The target is a bacterial DUF1801 domain-containing protein.

Target sequence: MVALTHGSKSEIQAIRSLILGADPSISEGIKWNAPSFRTTEYFATTNLREKNGVGVVLHLGAKVREIPPGGMTIDDPEKLLQWLAKDRAALALTDMNDFNAKKAAFLGIIRSWITYV

Starting binder sequence: MENLERLTLEELEEEIFDSAMELLMNPDPDMEREAEEALELYREYARRRGPEARRYIRRVYESVKGFEILNPEAMAVLKSAFERFMREFANR

Co-folded model of the target and the binder:
């Protein structure tokens, strides 16, 4: 059950629309008690614990995966991602202006990320 | 977690990973309760899997420990649950 009590409702809806629009194979659901997005497996989960906005954790689901020594190759020239592991990274958005500034790069990241799902 | 015995080994492995991520992503106010639920999962998995359970549980812990950056308080609770399990397992 998604709780929209967070002060960043506009940003959450914008993230949802952007991720769902990135590819027709993407659908939404709930993972780890938060709005999440999947193709064959969940790969993106909203992080509702961001104090000044909303975050997204990109991942490869609830499995310990074997990732090549070089890790995932994701073009991130604007350095939007904070890597947490070889197959997990976080992105944060503070407000709608921040979302609008990042959305094109974020879309590219999503499209690249789902090739590893 | 009264019905853990009904899960397959694969389902237990997935639930161990899910439990860790749920704590790290969306802890409830009683993070210690969530940690105790994780311990119950670890113990049941170890009961059925035997010695290999330790290796899997460590792999899960290692795969999520970078979340300290996002939620250091929840990560500390998860670390405590992991260390409690490892001490218990070593004494078996």
């Amino acid at each position: 059950m998604v709780a929209l009590t967070h002060g960043s409702k506009s940003e959450i809806q914008a993230i949802r629309s952007l991720i769902l629009g990135a590819d027709p194979s993407i659908s939404e659901g709930i993972k780890w008690n938060a709005p999440s997005f999947r193709t064959t497996e969940y790969f993106a989960t909203t992080n509702l614990r961001e104090k000044n906005g909303v975050g997204v954790v990109l991942h490869l689901g609830a499995k310990v995966r074997e990732i090549p020594p070089g890790g995932m190759t994701i073009d991130d020239p604007e350095k939007l991602l904070q890597w947490l592991a070889k197959d997990r990274a976080a992105l944060a958005l503070t407000d709608m202006n921040d979302f609008n500034a990042k959305k094109a790069a974020f879309l590219g990241i999503i499209r690249s990320w789902i090739t590893y799902v | 977690m009264e019905n853990l015995e009904r899960l397959t080994l694969e389902e237990l492995e997935e639930e161990i990973f899910d439990s860790a991520m749920e704590l790290l992503m969306n802890p409830d106010p009683d993070m210690e309760r969530e940690a105790e639920e994780a311990l119950e999962l670890y113990r049941e998995y170890a009961r059925r899997r035997g010695p290999e359970a330790r290796r899997y549980i460590r792999r899960v812990y290692e795969s999520v420990k970078g979340f300290e950056i996002l939620n250091p308080e929840a990560m500390a609770v998860l670390k405590s649950a992991f260390e409690r399990f490892m001490r218990e397992f070593a004494n078996r």

Every structure and every change in binding described here is computed, not measured.

## F17W/S63A

The starting design is the first baseline. Its F17 rests against target A62, K63, V64 and R88, while its S63 only grazes the target. Does the F17W/S63A variant lose affinity?

No, predicted affinity is about the same, and the baseline stays. W17 keeps those partners and hydrogen-bonds to the target backbone at G61 and A62. Binder N26 and P27 reach target N33, but binder D18 stops packing on target W32, so gains and losses may cancel.

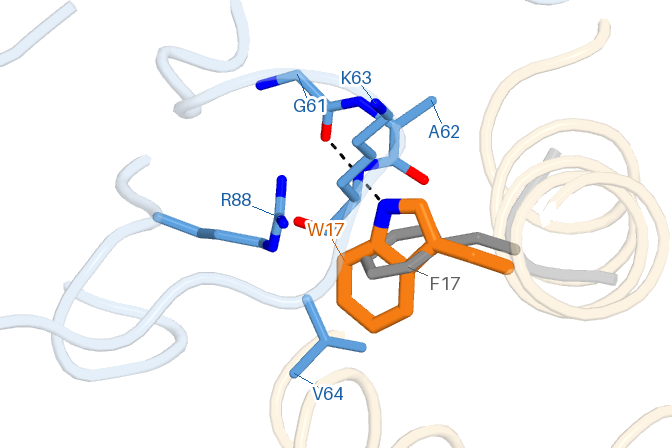
F17W beside target G61, A62, K63, V64 and R88, with the old side chain gray, the new one orange and target residues blue. The close-ups each come from a single predicted structure, whose polar contacts are dashed; a bond that most other predictions lack is treated as absent in the text.

## G66W

Binder G66, in helix 3, makes only glancing contact with target L84. What is the verdict on G66W?

The prediction is strongly detrimental. W66 lies against target L84 and A85, but binder I69 loses its contact with L84. The large ring probably crowds an existing fit.

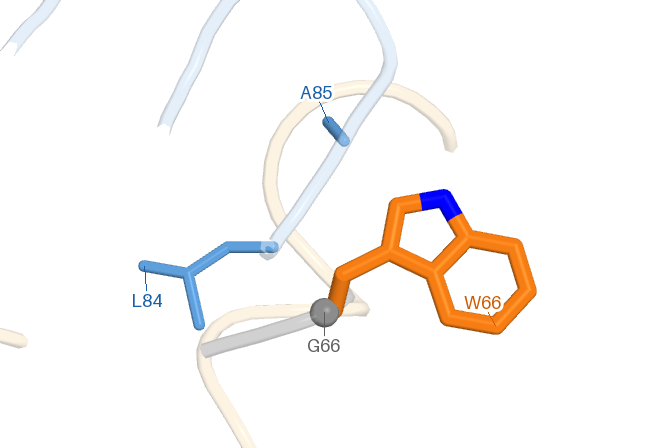
G66W with target L84 and A85.

## E10D/F67G

Binder E10 has no steady target contact, whereas F67 nestles against target V57, L84 and R88. Does E10D/F67G strengthen or weaken the complex?

It weakens the modelled complex. Neither new residue holds a contact, although binder M21 and the S63 backbone now meet target R88. Losing the hydrophobic ring is the likely cost, but the pair does not isolate it.

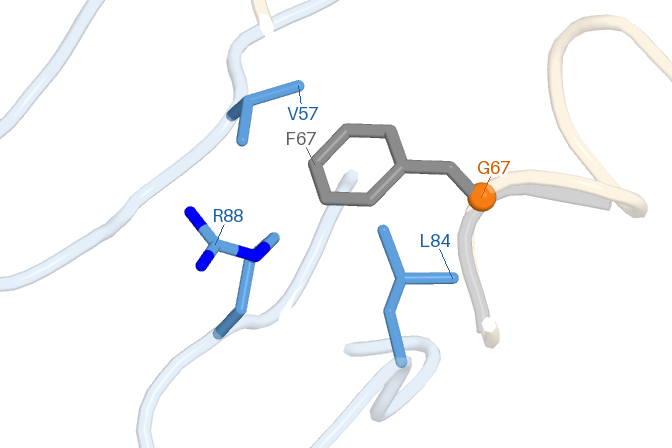
F67G with target V57, L84 and R88.

## D18K

Binder D18, in helix 1, forms a salt bridge with target K31, and both hydrogen-bonds to and leans on target W32. Does the D18K variant lose affinity?

Yes, predicted affinity falls sharply, and no reliable bound arrangement emerges. Lysine probably turns the attraction to K31 into repulsion.

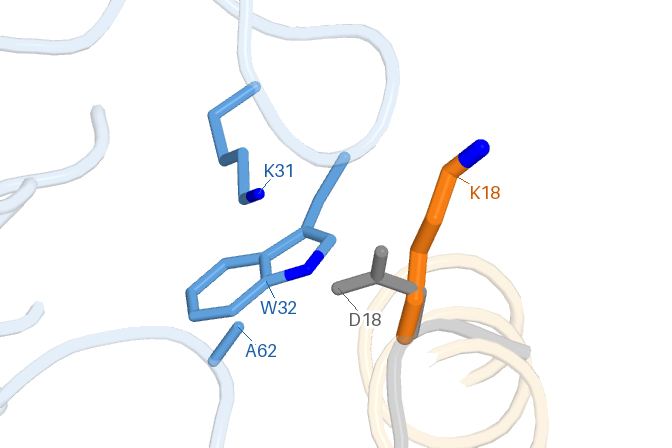
D18K with target K31, W32 and A62.

## E10D

Binder E10 sits in helix 1 with no lasting target partner. What is the verdict on E10D alone?

It is predicted to be beneficial and becomes the baseline. D10 has no steady partner either. Binder N26 and P27 engage target N33 and binder D18 stops packing on target W32, but the same shifts accompany the neutral F17W/S63A, so contacts do not explain the gain. The result does point to F67G as the liability in E10D/F67G.

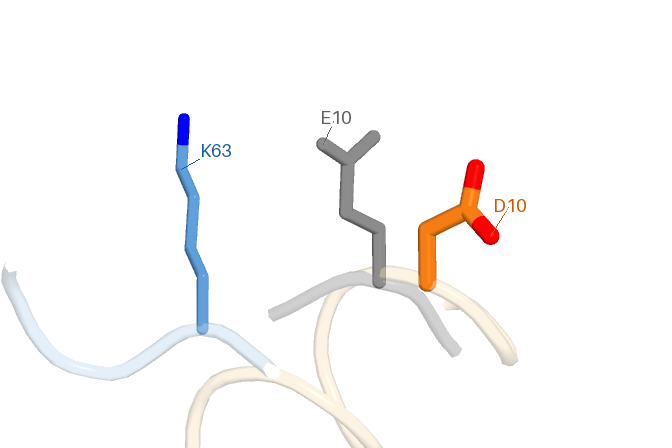
E10D with target K63.

## F67M

Binder F67 covers target V57 and L84 and touches R88. Does F67M strengthen or weaken the complex?

It does neither appreciably in the prediction, and the baseline stands. M67 retains only R88. Binder M21 and S63 gain contacts, while binder F17 loses target R88 and binder N26 loses target N33. A flexible hydrophobic chain seems an adequate substitute when its neighbours adjust.

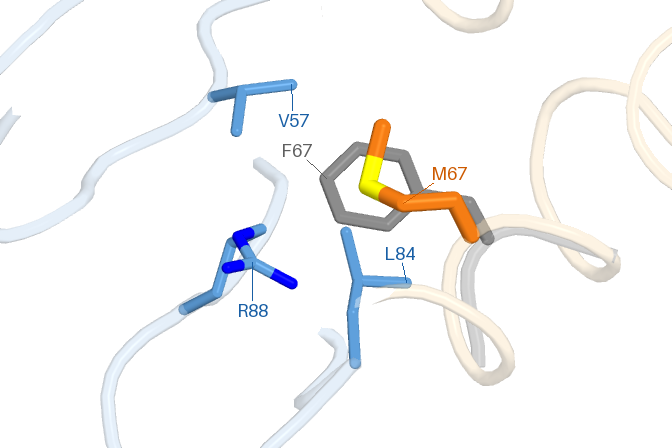
F67M with target V57, L84 and R88.

## F67Y

The baseline still has F67 against target V57, L84 and R88. Does the F67Y variant lose affinity?

Yes, the model shows a loss. Y67 has the same partners, so contacts alone give no explanation. Its hydroxyl may be costly to bury beside nonpolar side chains.

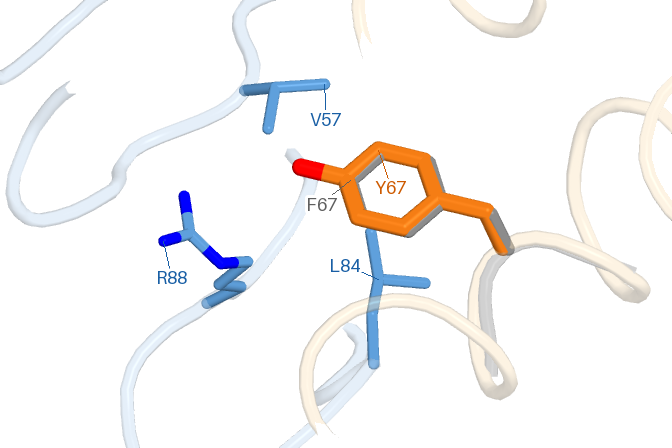
F67Y with target V57, L84 and R88.

## N26F

Binder N26, in a loop, touches and hydrogen-bonds to target N33, and its backbone bonds to target R49. What is the verdict on N26F?

It is computed to be highly detrimental. F26 still touches N33, but the hydrogen bonds vanish and binder P27 loses that residue too. This site appears to favor a compact polar side chain.

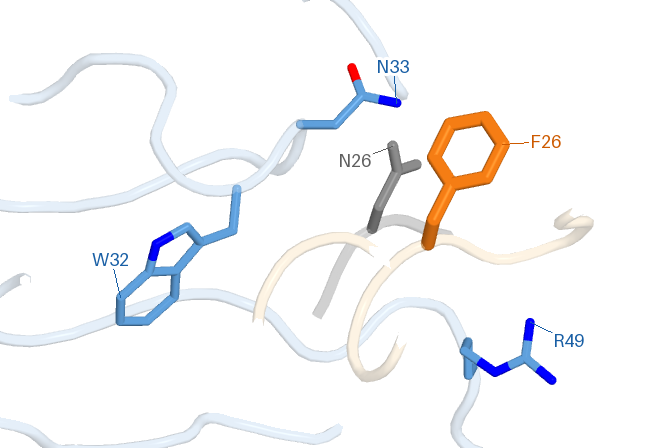
N26F with target W32, N33 and R49.

## S63V

Binder S63, in helix 3, lightly brushes the target around A85 and R88. Does S63V strengthen or weaken the complex?

It greatly weakens the predicted complex. V63 meets target V64 and binder D18 regains its packing on target W32, but binder F17, M25 and N26 give up interactions with target R88, T45 and N33, respectively. Valine branches close to the backbone and may sit awkwardly in this helix, shifting the wider interface.

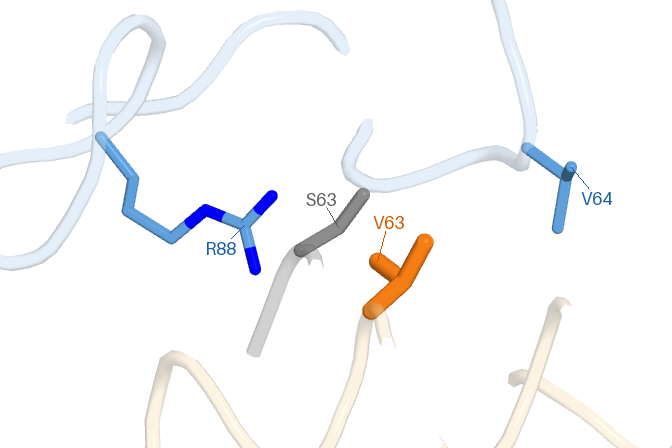
S63V with target V64 and R88.

## I69K/N91G

Binder I69 lies against target Q82 and L84, while N91, in helix 4, has no steady contact. Does the I69K/N91G variant lose affinity?

No, computed affinity is roughly preserved, and the baseline is unchanged. K69 only skims target Q82 and W83, and G91 has no partner. The packing of I69 therefore looks dispensable, unless N91G compensates.

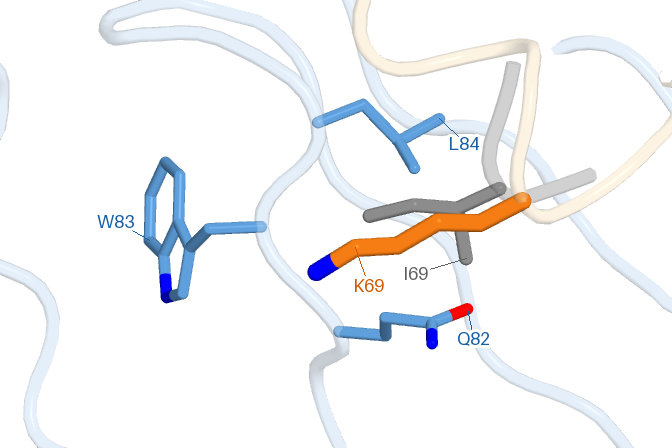
I69K with target Q82, W83 and L84.

## F17M/N71W

Binder F17 contacts target A62, K63, V64 and R88, and binder N71, in the loop after helix 3, touches target R49. What is the verdict on F17M/N71W?

The prediction is beneficial, and both replacements join the baseline. M17 keeps A62 and R88, while W71 spans target N47 and R49. Binder E14 reaches target A62, binder D18 packs on target W32 again, and binder N26 moves its hydrogen bond from target N33 to the W32 backbone, though binder P27 loses some contacts. The broad ring may cover more surface while methionine lets helix 1 settle, but their contributions cannot be separated.

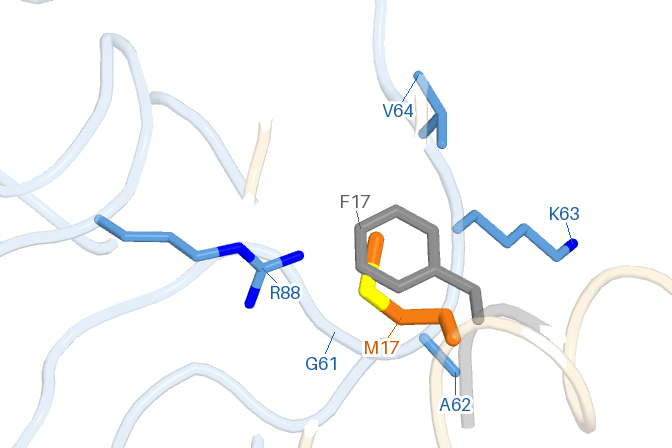
F17M with target G61, A62, K63, V64 and R88.

## N26D/S63R

Binder N26 now bonds to the target W32 backbone and touches N33, while binder S63 grazes target A85, D87 and R88. Does N26D/S63R strengthen or weaken the complex?

It strengthens the modelled complex, and both replacements are carried forward. D26 hydrogen-bonds to target N33. R63 lies along target D87, forms a salt bridge with it and bonds to the target R65 backbone. That charge pairing is a plausible source of the gain, though D26 may share the credit.

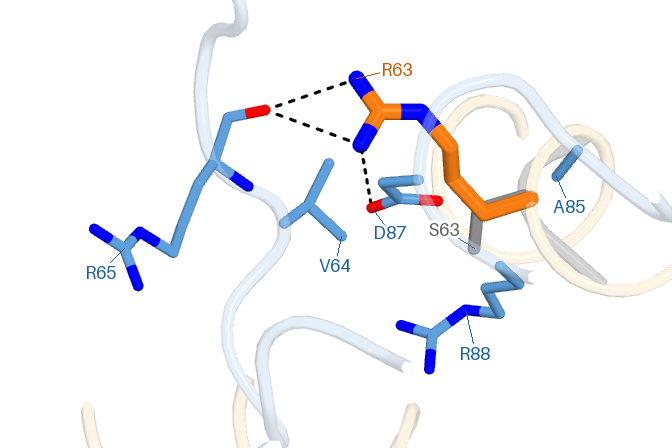
S63R with target V64, R65, A85, D87 and R88.

## D18R/M25W

Binder D18 pairs with target K31 and W32, and binder M25 fits among target W32, T45, N47 and V57. Does the D18R/M25W variant lose affinity?

Yes, the predicted loss is large, and the binder cannot be placed with confidence. As with D18K, a positive charge probably repels K31. Tryptophan may also overfill the M25 site, but it is not tested alone.

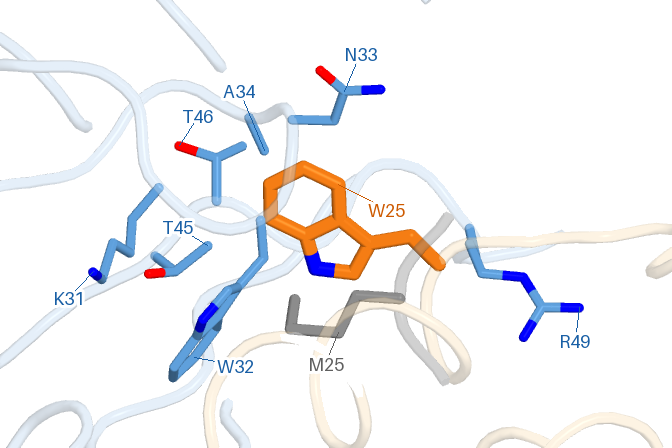
M25W, with the variant laid onto the earlier design's pose, beside target K31, W32, N33, A34, T45, T46 and R49.

## E22Q/D26G

Binder E22 leans on target W32, and binder D26 hydrogen-bonds to target N33. What is the verdict on E22Q/D26G?

It is detrimental in the prediction. Q22 keeps the W32 contact. G26 gives up N33 and bonds through its backbone to target R49, which binder P27 no longer touches. Losing the polar side chain at 26 is a likely cause, although removing the charge at 22 could also matter.

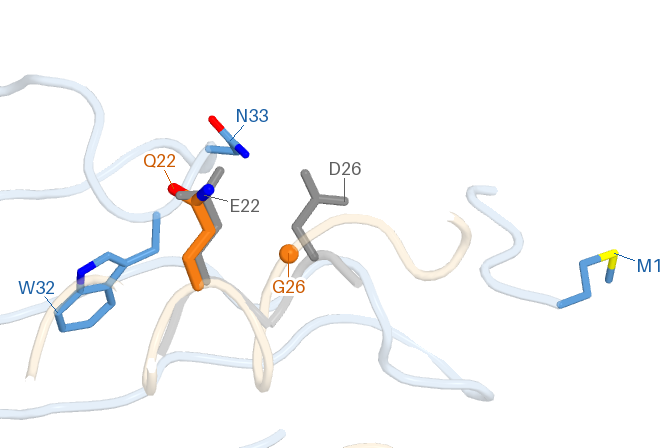
D26G and E22Q with target M1, W32 and N33.

## D26V/R63N

Binder D26 engages target N33, while binder R63 holds target D87 and the R65 backbone. Does D26V/R63N strengthen or weaken the complex?

It is expected to weaken it. V26 only brushes target R49. N63 hydrogen-bonds to target D87 and R88 but cannot form a salt bridge. Either lost interaction could account for the decline.

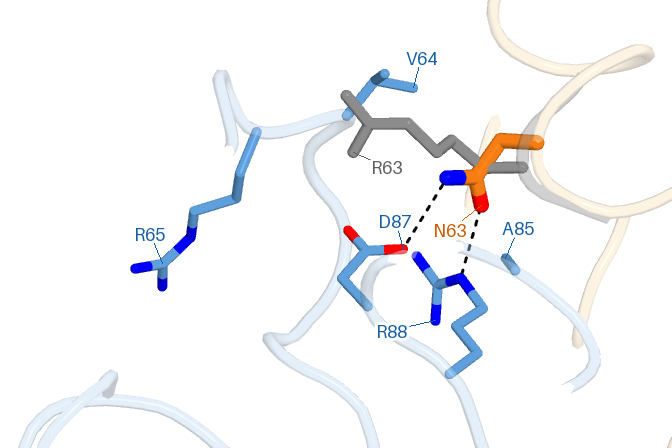
R63N with target V64, R65, A85, D87 and R88.

## L24Y

Binder L24, in helix 1, hydrogen-bonds through its backbone to target R49. Does the L24Y variant lose affinity?

Yes, modelled affinity drops. Y24 makes no steady target contact. Since the lost bond belongs to the backbone, the larger side chain may act indirectly by nudging the helix.

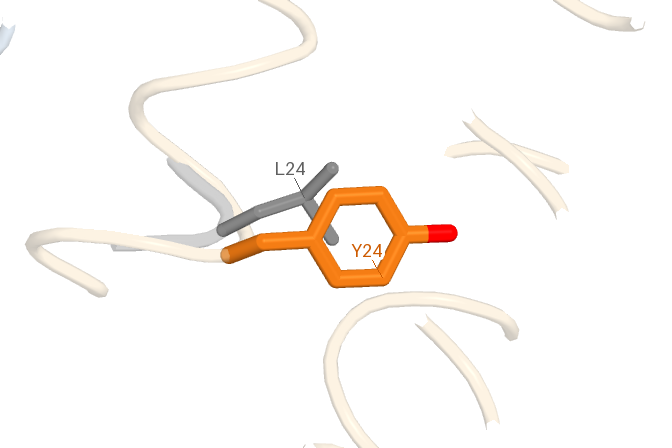
L24Y, with no target residue close enough to be drawn.

## D26N/F67Y

Binder D26 bonds to target N33, and binder F67 rests on target V57, L84 and R88. What is the verdict on D26N/F67Y?

The prediction is severely detrimental. N26 still touches N33 but bonds instead to the target W32 backbone, and Y67 keeps the ring's partners. F67Y alone costs less on an earlier baseline, which hints that aspartate is preferable at 26, though the backgrounds differ.

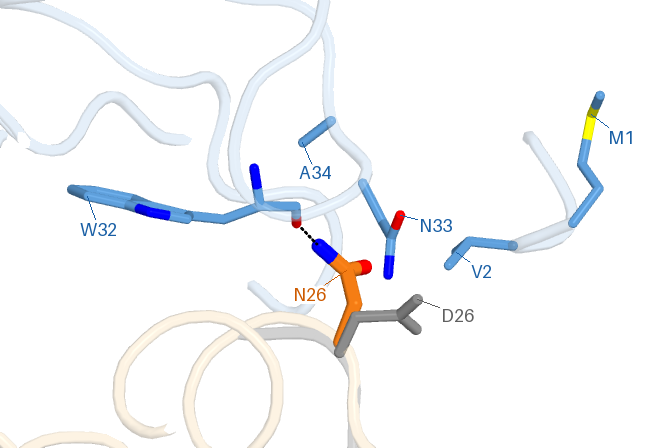
D26N with target M1, V2, W32, N33 and A34.

## What the target wants

The best design carries E10D, F17M, N26D, S63R and N71W. Its predicted binding is far better than that of the start, and its modelled interface is confident.

Final binder sequence: MENLERLTLDELEEEIMDSAMELLMDPDPDMEREAEEALELYREYARRRGPEARRYIRRVYERVKGFEILWPEAMAVLKSAFERFMREFANR

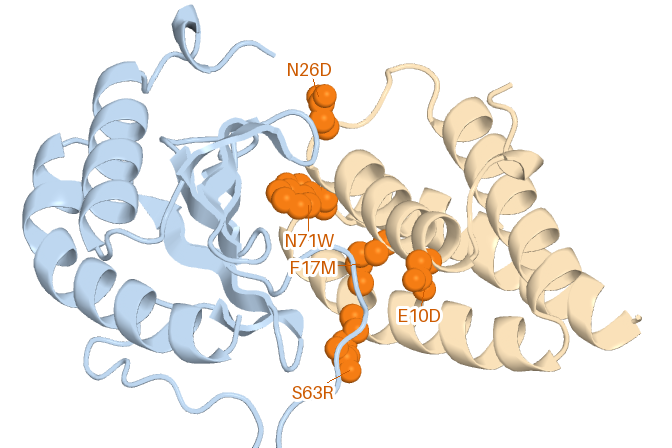
The whole final complex, with the target pale blue, the binder pale orange and side chains that differ from the start as orange spheres.

The predictions favor a hydrophobic centre flanked by matched polar groups. Binder M21, E22 and M25 gather around target W32, while F67, I69 and L70 cover target L84. Position 67 suits phenylalanine or methionine, and I69 appears less important.

Among polar contacts, they favor an acid at binder 18 facing target K31, a compact hydrogen-bonding residue such as aspartate at 26 by target N33, and arginine at 63 reaching target D87. Binder M17 by target A62 and R88 and binder W71 over target N47 and R49 are supported only as a pair, as are D26 and R63. Binder D10 helps without an evident contact.

The predictions argue against positive charge at binder 18, nonpolar residues or glycine at 26, valine at 63, tryptophan at 66, glycine or tyrosine at 67, and tyrosine at 24.